The target is a DUF7344 domain-containing protein from unclassified Halobacteriales, possibly a single domain of it.

Target sequence: MRSTHTGDLSLDTALGVLGAASRRRALRCLLDGSGVVAVAELVDRLHAESDARMEPNRGTDGLSRLDRHIGLVHVHLPLLEEAGVIEFDRRSRTVVATESASTLAPLLTAAGTFDGERSGRR

Starting antibody Fv (chains H: and L:, each numbered sequentially; unprefixed residues are the target's): VH: EVQLVESGGGLVQPKGSLKLSCATSGFTFIFYDMHWVRQAPGKDLEWVARIEPPAYDYATYYAASVKDRITISRDDSQSMLYLEMNSLRSEDTAMYYCVRPQESFGIDSLAFWGQGTTLTVSS VL: EIQMTQTTSSLSASLGDRVTISCRASQDISKYLNWYQQQPDGAVKLLIYYANRLQSGVPSRFSGSGSGTDYSLTITNLEQEDIATYFCQQNESPPLTFGGGTKLEIK

Predicted starting complex, target first:
Amino acid sequence: MRSTHTGDLSLDTALGVLGAASRRRALRCLLDGSGVVAVAELVDRLHAESDARMEPNRGTDGLSRLDRHIGLVHVHLPLLEEAGVIEFDRRSRTVVATESASTLAPLLTAAGTFDGERSGRR
Amino acid sequence: EVQLVESGGGLVQPKGSLKLSCATSGFTFIFYDMHWVRQAPGKDLEWVARIEPPAYDYATYYAASVKDRITISRDDSQSMLYLEMNSLRSEDTAMYYCVRPQESFGIDSLAFWGQGTTLTVSS
Amino acid sequence: EIQMTQTTSSLSASLGDRVTISCRASQDISKYLNWYQQQPDGAVKLLIYYANRLQSGVPSRFSGSGSGTDYSLTITNLEQEDIATYFCQQNESPPLTFGGGTKLEIK
């Protein structure tokens, strides 16, 4: 059984959605307000963030572009869609955040405190 | 910049076989569907085939006119697209284009085209 | 499969003119309609997607319109490089199909 509340997420659903760094990063990218985002663009944005942002990176995160693409398409975007926090258009291969996703912003901010400390900065 | 360079065209006899290649650069090949489109001399453009990237399980789709004689494939490590054609017929004579779709609207909006390579099936 | 018809096979126009090229689908394609430009040397590029959306890098003098079965491409302020053949193509359902093309010549 999963939450069916489209305007209000249950806490269990919200914590499940936010339980993976990839899903938190994807939601942050989508909520930064660019509207509809191509999946390929989302992968590139997530990959760039993990490359230590401003420095010629080091591949310290262990994930390739392919790994991120597979993970988004087969695991993370379907989970976000099932929770009602995104619309994933497989025909155009695009994603957009729903209004339900905006309710996660406080939790994303709080989780960012932990992500910054554990990931060594950000 | 996106570059698509086809090669491997030439003159073949009916019932022969040929493999076309497309070398790609300037984009992350593993994210994109890839297409072949052909144009017989003086005729309309005709979509031939599509292959999806690894995240979509390399699914393939073919025009009915070429199904069972043509195989689309890709080598992601080399960023190469291929079209293997068997049992060639005179109607397969055409310019063959390697095509990459648009980023944001579609596996079937054909944004980037190579210059093409010519296949001629002799009579 | 969906048939695409461009009834005008060629047009002549002067530099600076406005032209409209028509395309008709055999059934409703819900704006899943693209326009392509093919140069005389064979080079092809996407101009318009989803009936009226301008592809990146394409000049704003190109525009598209239409819905249902009837679509058009409009080119304003014609320039020399616009000498080309223009194709519509539907991507509502496989197989992808193209119109027969409209060749544009500048007098």

All structures and outcomes here come from a prediction model, not from an assay.

## Round 1: H:Ala55 to Asn

In CDR-H2, H:Ala55 packs against the target's helical His69, Ile70 and Val73, and its backbone hydrogen-bonds to His74. Compared with the starting design, our first reference, Asn produces much looser predicted binding. No reliable pose emerges, perhaps because the site has little room for a larger, polar side chain.

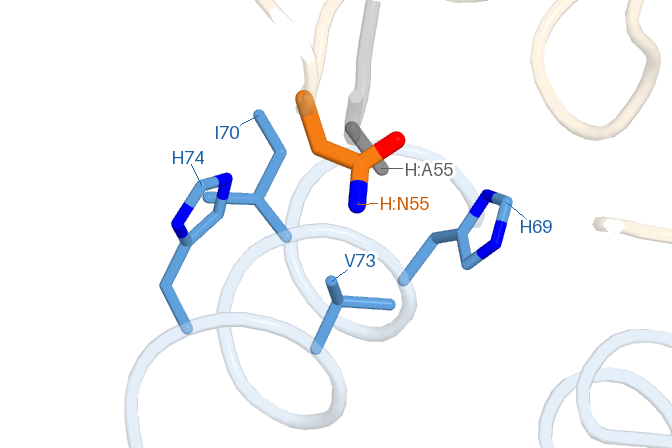
H:Ala55 to Asn overlaid on the reference pose, with the old side chain gray, the new one orange, and target His69, Ile70, Val73 and His74 blue. The close-ups each come from a single predicted structure, whose polar contacts are dashed; only those that persist from model to model count as bonds in the text.

## Round 2: H:Glu103 to Asn

H:Glu103, in CDR-H3, only grazes Ala38. Per the model, Asn probably impairs recognition severely. The variant has no dependable pose, and so faint a contact does not explain the loss. Asn is both shorter and neutral, and this round cannot separate those changes.

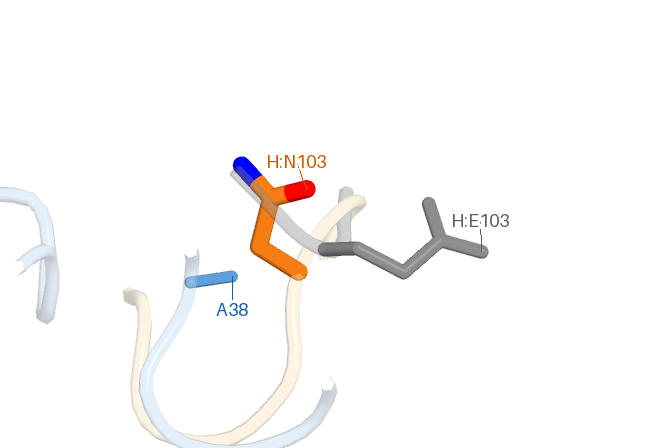
H:Glu103 to Asn overlaid on the reference pose, beside target Ala38.

## Round 3: H:Phe31 to Leu

H:Phe31, in CDR-H1, rests on Ala40, Val43, Arg65 and His69. The Leu variant is predicted to bind more strongly and becomes the reference. Leu keeps these contacts except Arg65. Elsewhere, H:Thr28 gains a hydrogen bond to Asp44 and H:Ala55 loses Val73. A smaller hydrophobic side chain may let the loop settle closer to the Asp44 helix.

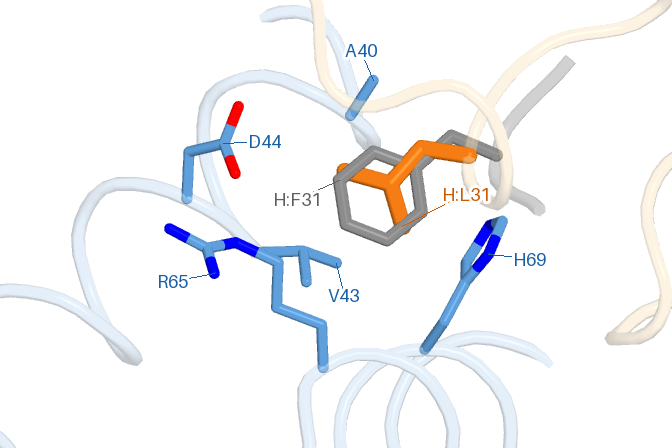
H:Phe31 to Leu among target Ala40, Val43, Asp44, Arg65 and His69.

## Round 4: H:Tyr56 to Asp and H:Glu103 to Leu

H:Tyr56, in CDR-H2, lies against Val73 and Arg93, while H:Glu103 now sits near the like-charged Glu41. The double variant shows greatly reduced binding in the model, and its placement is uncertain. Losing the aromatic ring could be costly, as could making position 103 nonpolar, but neither mutation is isolated.

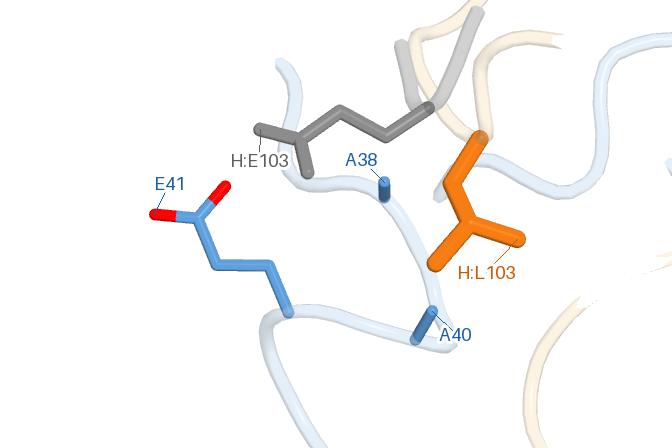
H:Glu103 to Leu overlaid on the reference pose, near target Ala38, Ala40 and Glu41.

## Round 5: H:Thr28 to Phe

H:Thr28, in CDR-H1, hydrogen-bonds to Asp44 and leans on Arg65. Following this mutation, the binder is expected to bind far more weakly. Phe touches both residues but cannot form the hydrogen bond, and a bulky ring likely suits this charged patch poorly.

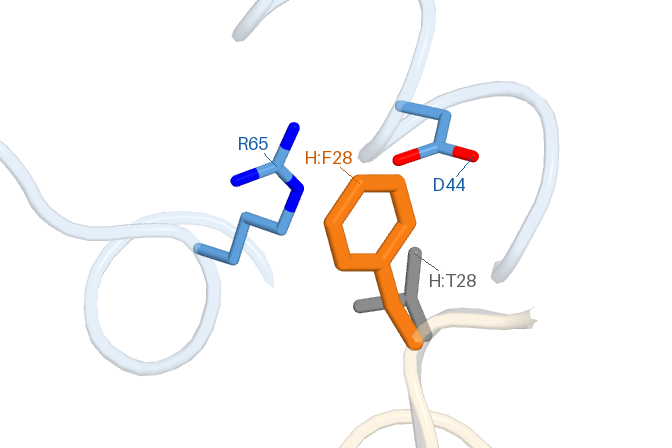
H:Thr28 to Phe beside target Asp44 and Arg65.

## Round 6: H:Asp33 to Lys

H:Asp33, in CDR-H1, forms a salt bridge with Arg93 on a target strand. In silico, Lys should lower affinity sharply. The model cannot place the variant with confidence, plausibly because the salt bridge gives way to repulsion.

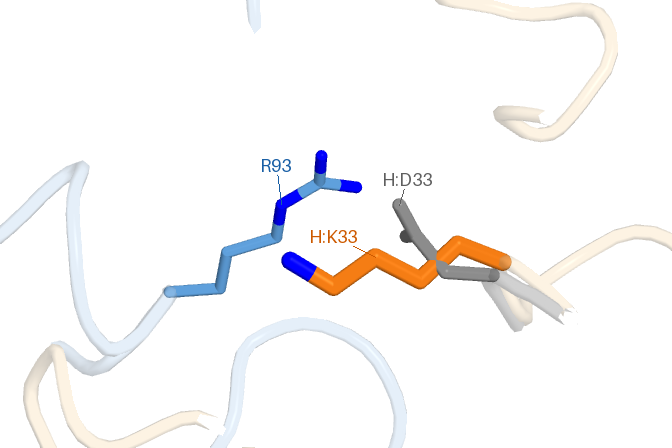
H:Asp33 to Lys overlaid on the reference pose, beside target Arg93.

## Round 7: H:Thr28 to Glu

The reference retains H:Thr28, with its hydrogen bond to Asp44 and packing on Arg65. Against it, Glu produces looser predicted binding. Glu packs on Arg65 and forms a salt bridge with it, but gives up the Asp44 bond. The new charge pair apparently falls short of replacing the hydroxyl.

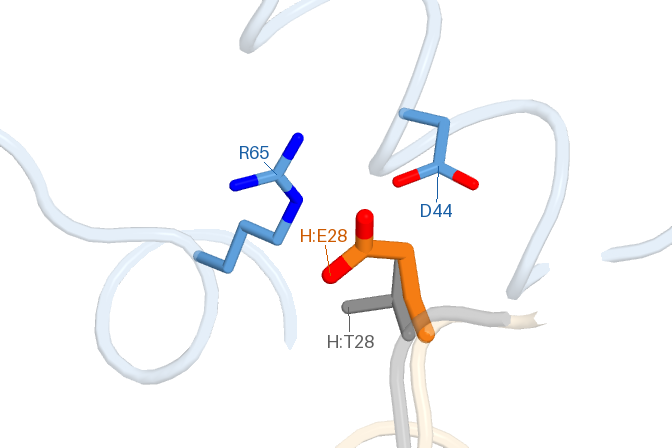
H:Thr28 to Glu beside target Asp44 and Arg65.

## Round 8: H:Ala55 to His

H:Ala55 now nestles against His69 and Ile70, its backbone still bonded to His74. Per the model, His probably damages recognition badly. As with Asn, no trustworthy pose results, which suggests that this close approach to the helix needs a small residue.

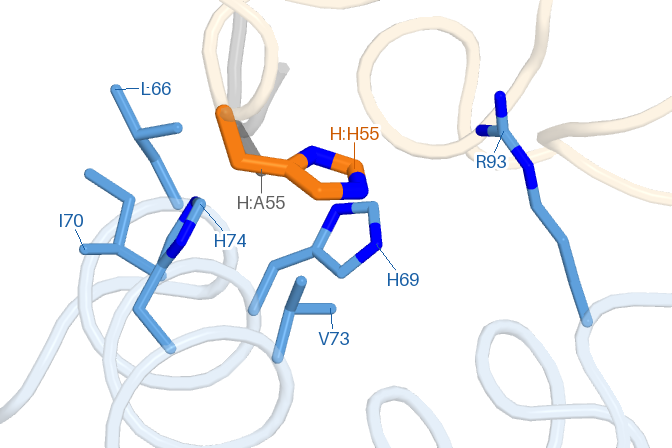
H:Ala55 to His overlaid on the reference pose, among target Leu66, His69, Ile70, Val73, His74 and Arg93.

## Round 9: H:Ile107 to Ala and H:Asp108 to Pro

In CDR-H3, H:Ile107 packs on Arg93, while H:Asp108 has no consistent partner. This variant probably binds more strongly, by the model's estimate, and becomes the reference.

H:Ala107 now meets Arg91, and H:Pro108 lies against Arg91 and Ser92. H:Glu103 also gains packing on Arg93 and hydrogen bonds to the backbone of Val39 and Ala40. Less bulk and a stiffer backbone may reseat the loop, though the credit belongs to the pair.

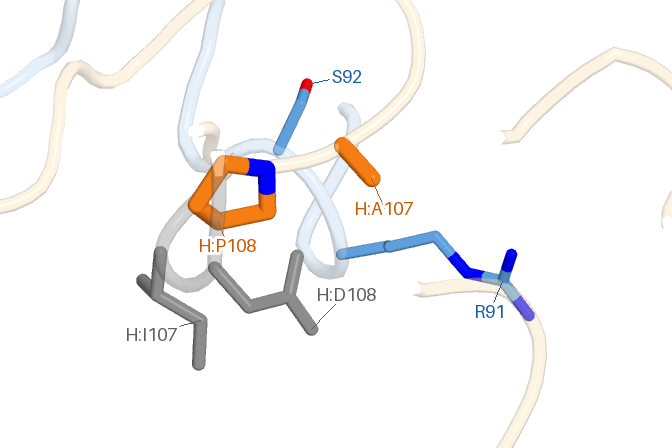
H:Ile107 to Ala and H:Asp108 to Pro, with the old binder overlaid on the new pose, beside target Arg91 and Ser92.

## Round 10: H:Asp33 to Leu

H:Asp33 still pairs with Arg93. The Leu variant shows a steep drop in computed binding and has no reliable pose. Since a neutral replacement fares badly too, repulsion alone is unlikely to explain the Lys result: the carboxylate itself seems to matter.

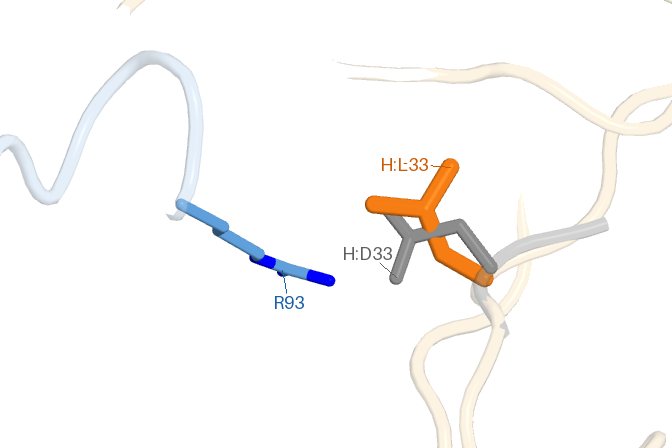
H:Asp33 to Leu overlaid on the reference pose, beside target Arg93.

## Round 11: H:Phe105 to Lys

H:Phe105, in CDR-H3, brushes Val36, Ser92 and Thr94. With Lys, the binder is predicted to bind about as strongly as before, and the reference keeps Phe. Lys packs on Val36, while H:Ala107 loses its Arg91 contact. These changes may offset each other, or this position may simply contribute little.

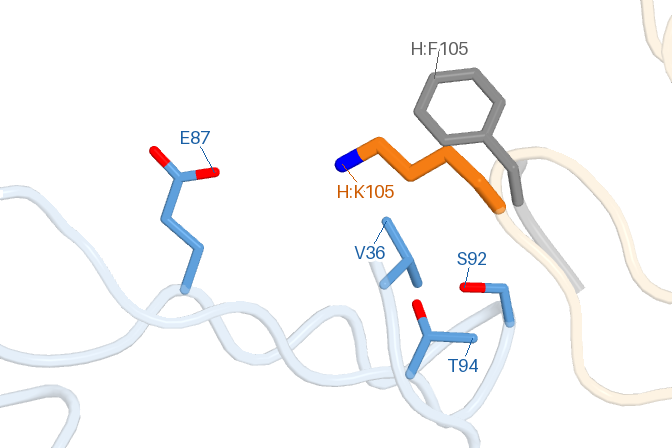
H:Phe105 to Lys near target Val36, Glu87, Ser92 and Thr94.

## Round 12: H:Glu52 to Lys

H:Glu52, in CDR-H2, also forms a salt bridge with Arg93. In silico, Lys should lower affinity substantially. The pose becomes uncertain, probably because the mutation removes an attraction and adds positive charge where H:Arg50 already lies close to Arg93.

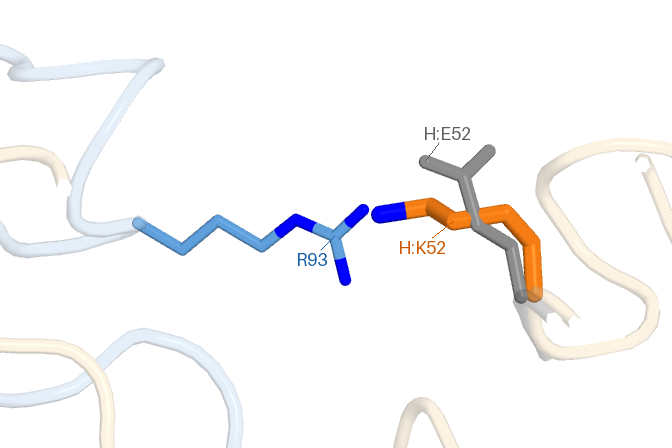
H:Glu52 to Lys overlaid on the reference pose, beside target Arg93.

## Round 13: H:Ala107 to Ser

H:Ala107 sits against Arg91. Compared with the reference, Ser gives weaker predicted binding. It loses that contact and only skims Ser92, so a methyl group seems to suit this spot better than a hydroxyl with no evident partner.

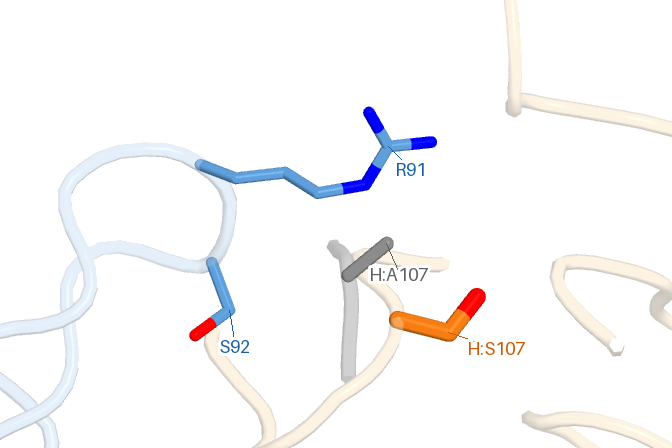
H:Ala107 to Ser beside target Arg91 and Ser92.

## Round 14: H:Thr28 to Leu

H:Thr28 continues to bond with Asp44 and rest on Arg65. Per the model, Leu probably impairs recognition greatly. It packs on both residues without the hydrogen bond, and H:Ile30 loses contact with Leu66. Phe, Glu and Leu are all larger than Thr and all forfeit that bond, so both size and the hydroxyl may count.

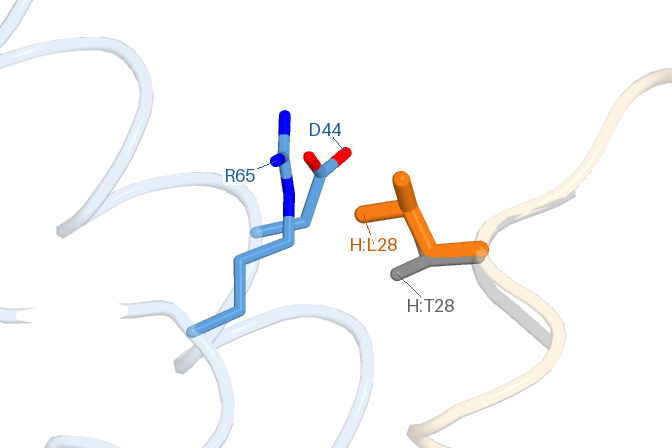
H:Thr28 to Leu beside target Asp44 and Arg65.

## Round 15: H:Glu103 to Gln

H:Glu103 packs on Ala38 and Arg93 and hydrogen-bonds to the backbone of Val39 and Ala40. The Gln variant is predicted to bind more strongly and becomes the reference.

Gln preserves all these contacts, and H:Ile30 gains packing on Arg65. The amide probably keeps Glu's reach while shedding a charge that earlier sat near Glu41. That would point to shortness as the problem with Asn, although Asn was tried before CDR-H3 changed.

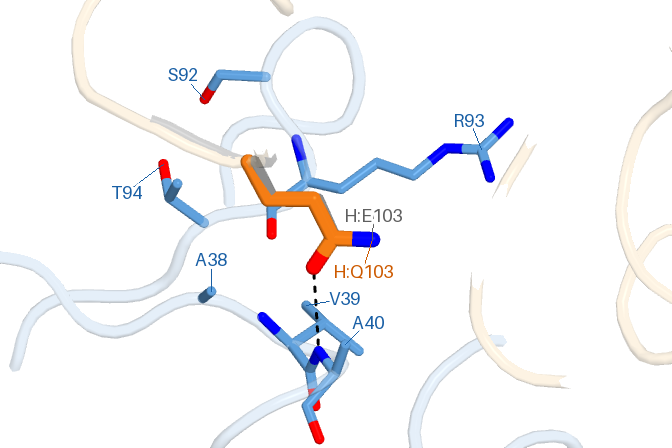
H:Glu103 to Gln among target Ala38, Val39, Ala40, Ser92, Arg93 and Thr94.

## What the predictions favor

The best design carries H:Phe31 to Leu, H:Glu103 to Gln, H:Ile107 to Ala and H:Asp108 to Pro. It is predicted to bind far better than the start, with a confidently modelled interface.

Final sequence: VH: EVQLVESGGGLVQPKGSLKLSCATSGFTFILYDMHWVRQAPGKDLEWVARIEPPAYDYATYYAASVKDRITISRDDSQSMLYLEMNSLRSEDTAMYYCVRPQQSFGAPSLAFWGQGTTLTVSS VL: EIQMTQTTSSLSASLGDRVTISCRASQDISKYLNWYQQQPDGAVKLLIYYANRLQSGVPSRFSGSGSGTDYSLTITNLEQEDIATYFCQQNESPPLTFGGGTKLEIK

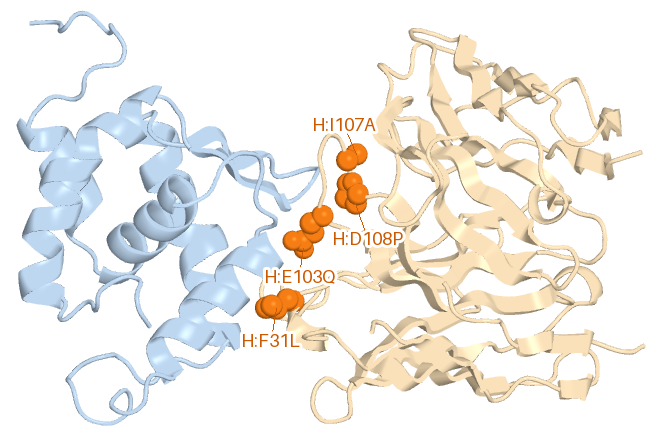
The final complex, with the target pale blue, the binder pale orange and side chains that differ from the start as orange spheres.

Around the target's Arg93, the predictions favor acids at both H:33 and H:52. H:Tyr56 packs there too, though it was never changed alone.

On the helices, they favor modest side chains: Thr at H:28 to bond with Asp44, Leu over Phe at H:31 against Ala40, Val43 and His69, and Ala at H:55 beside His69 and Ile70. H:Ile30 and H:Pro54 cover Leu66 but remain untested.

In CDR-H3, they favor the long, neutral, polar Gln at H:103 to reach the backbone of Val39 and Ala40, and the compact H:Ala107 and H:Pro108 pair against the Arg91 loop. The unchanged L:Tyr32 and L:Glu92 also engage Arg91, and H:105 tolerates Lys.

The predictions argue against removing either acid near Arg93, enlarging H:28 or H:55, shortening H:103, or putting a hydroxyl at H:107.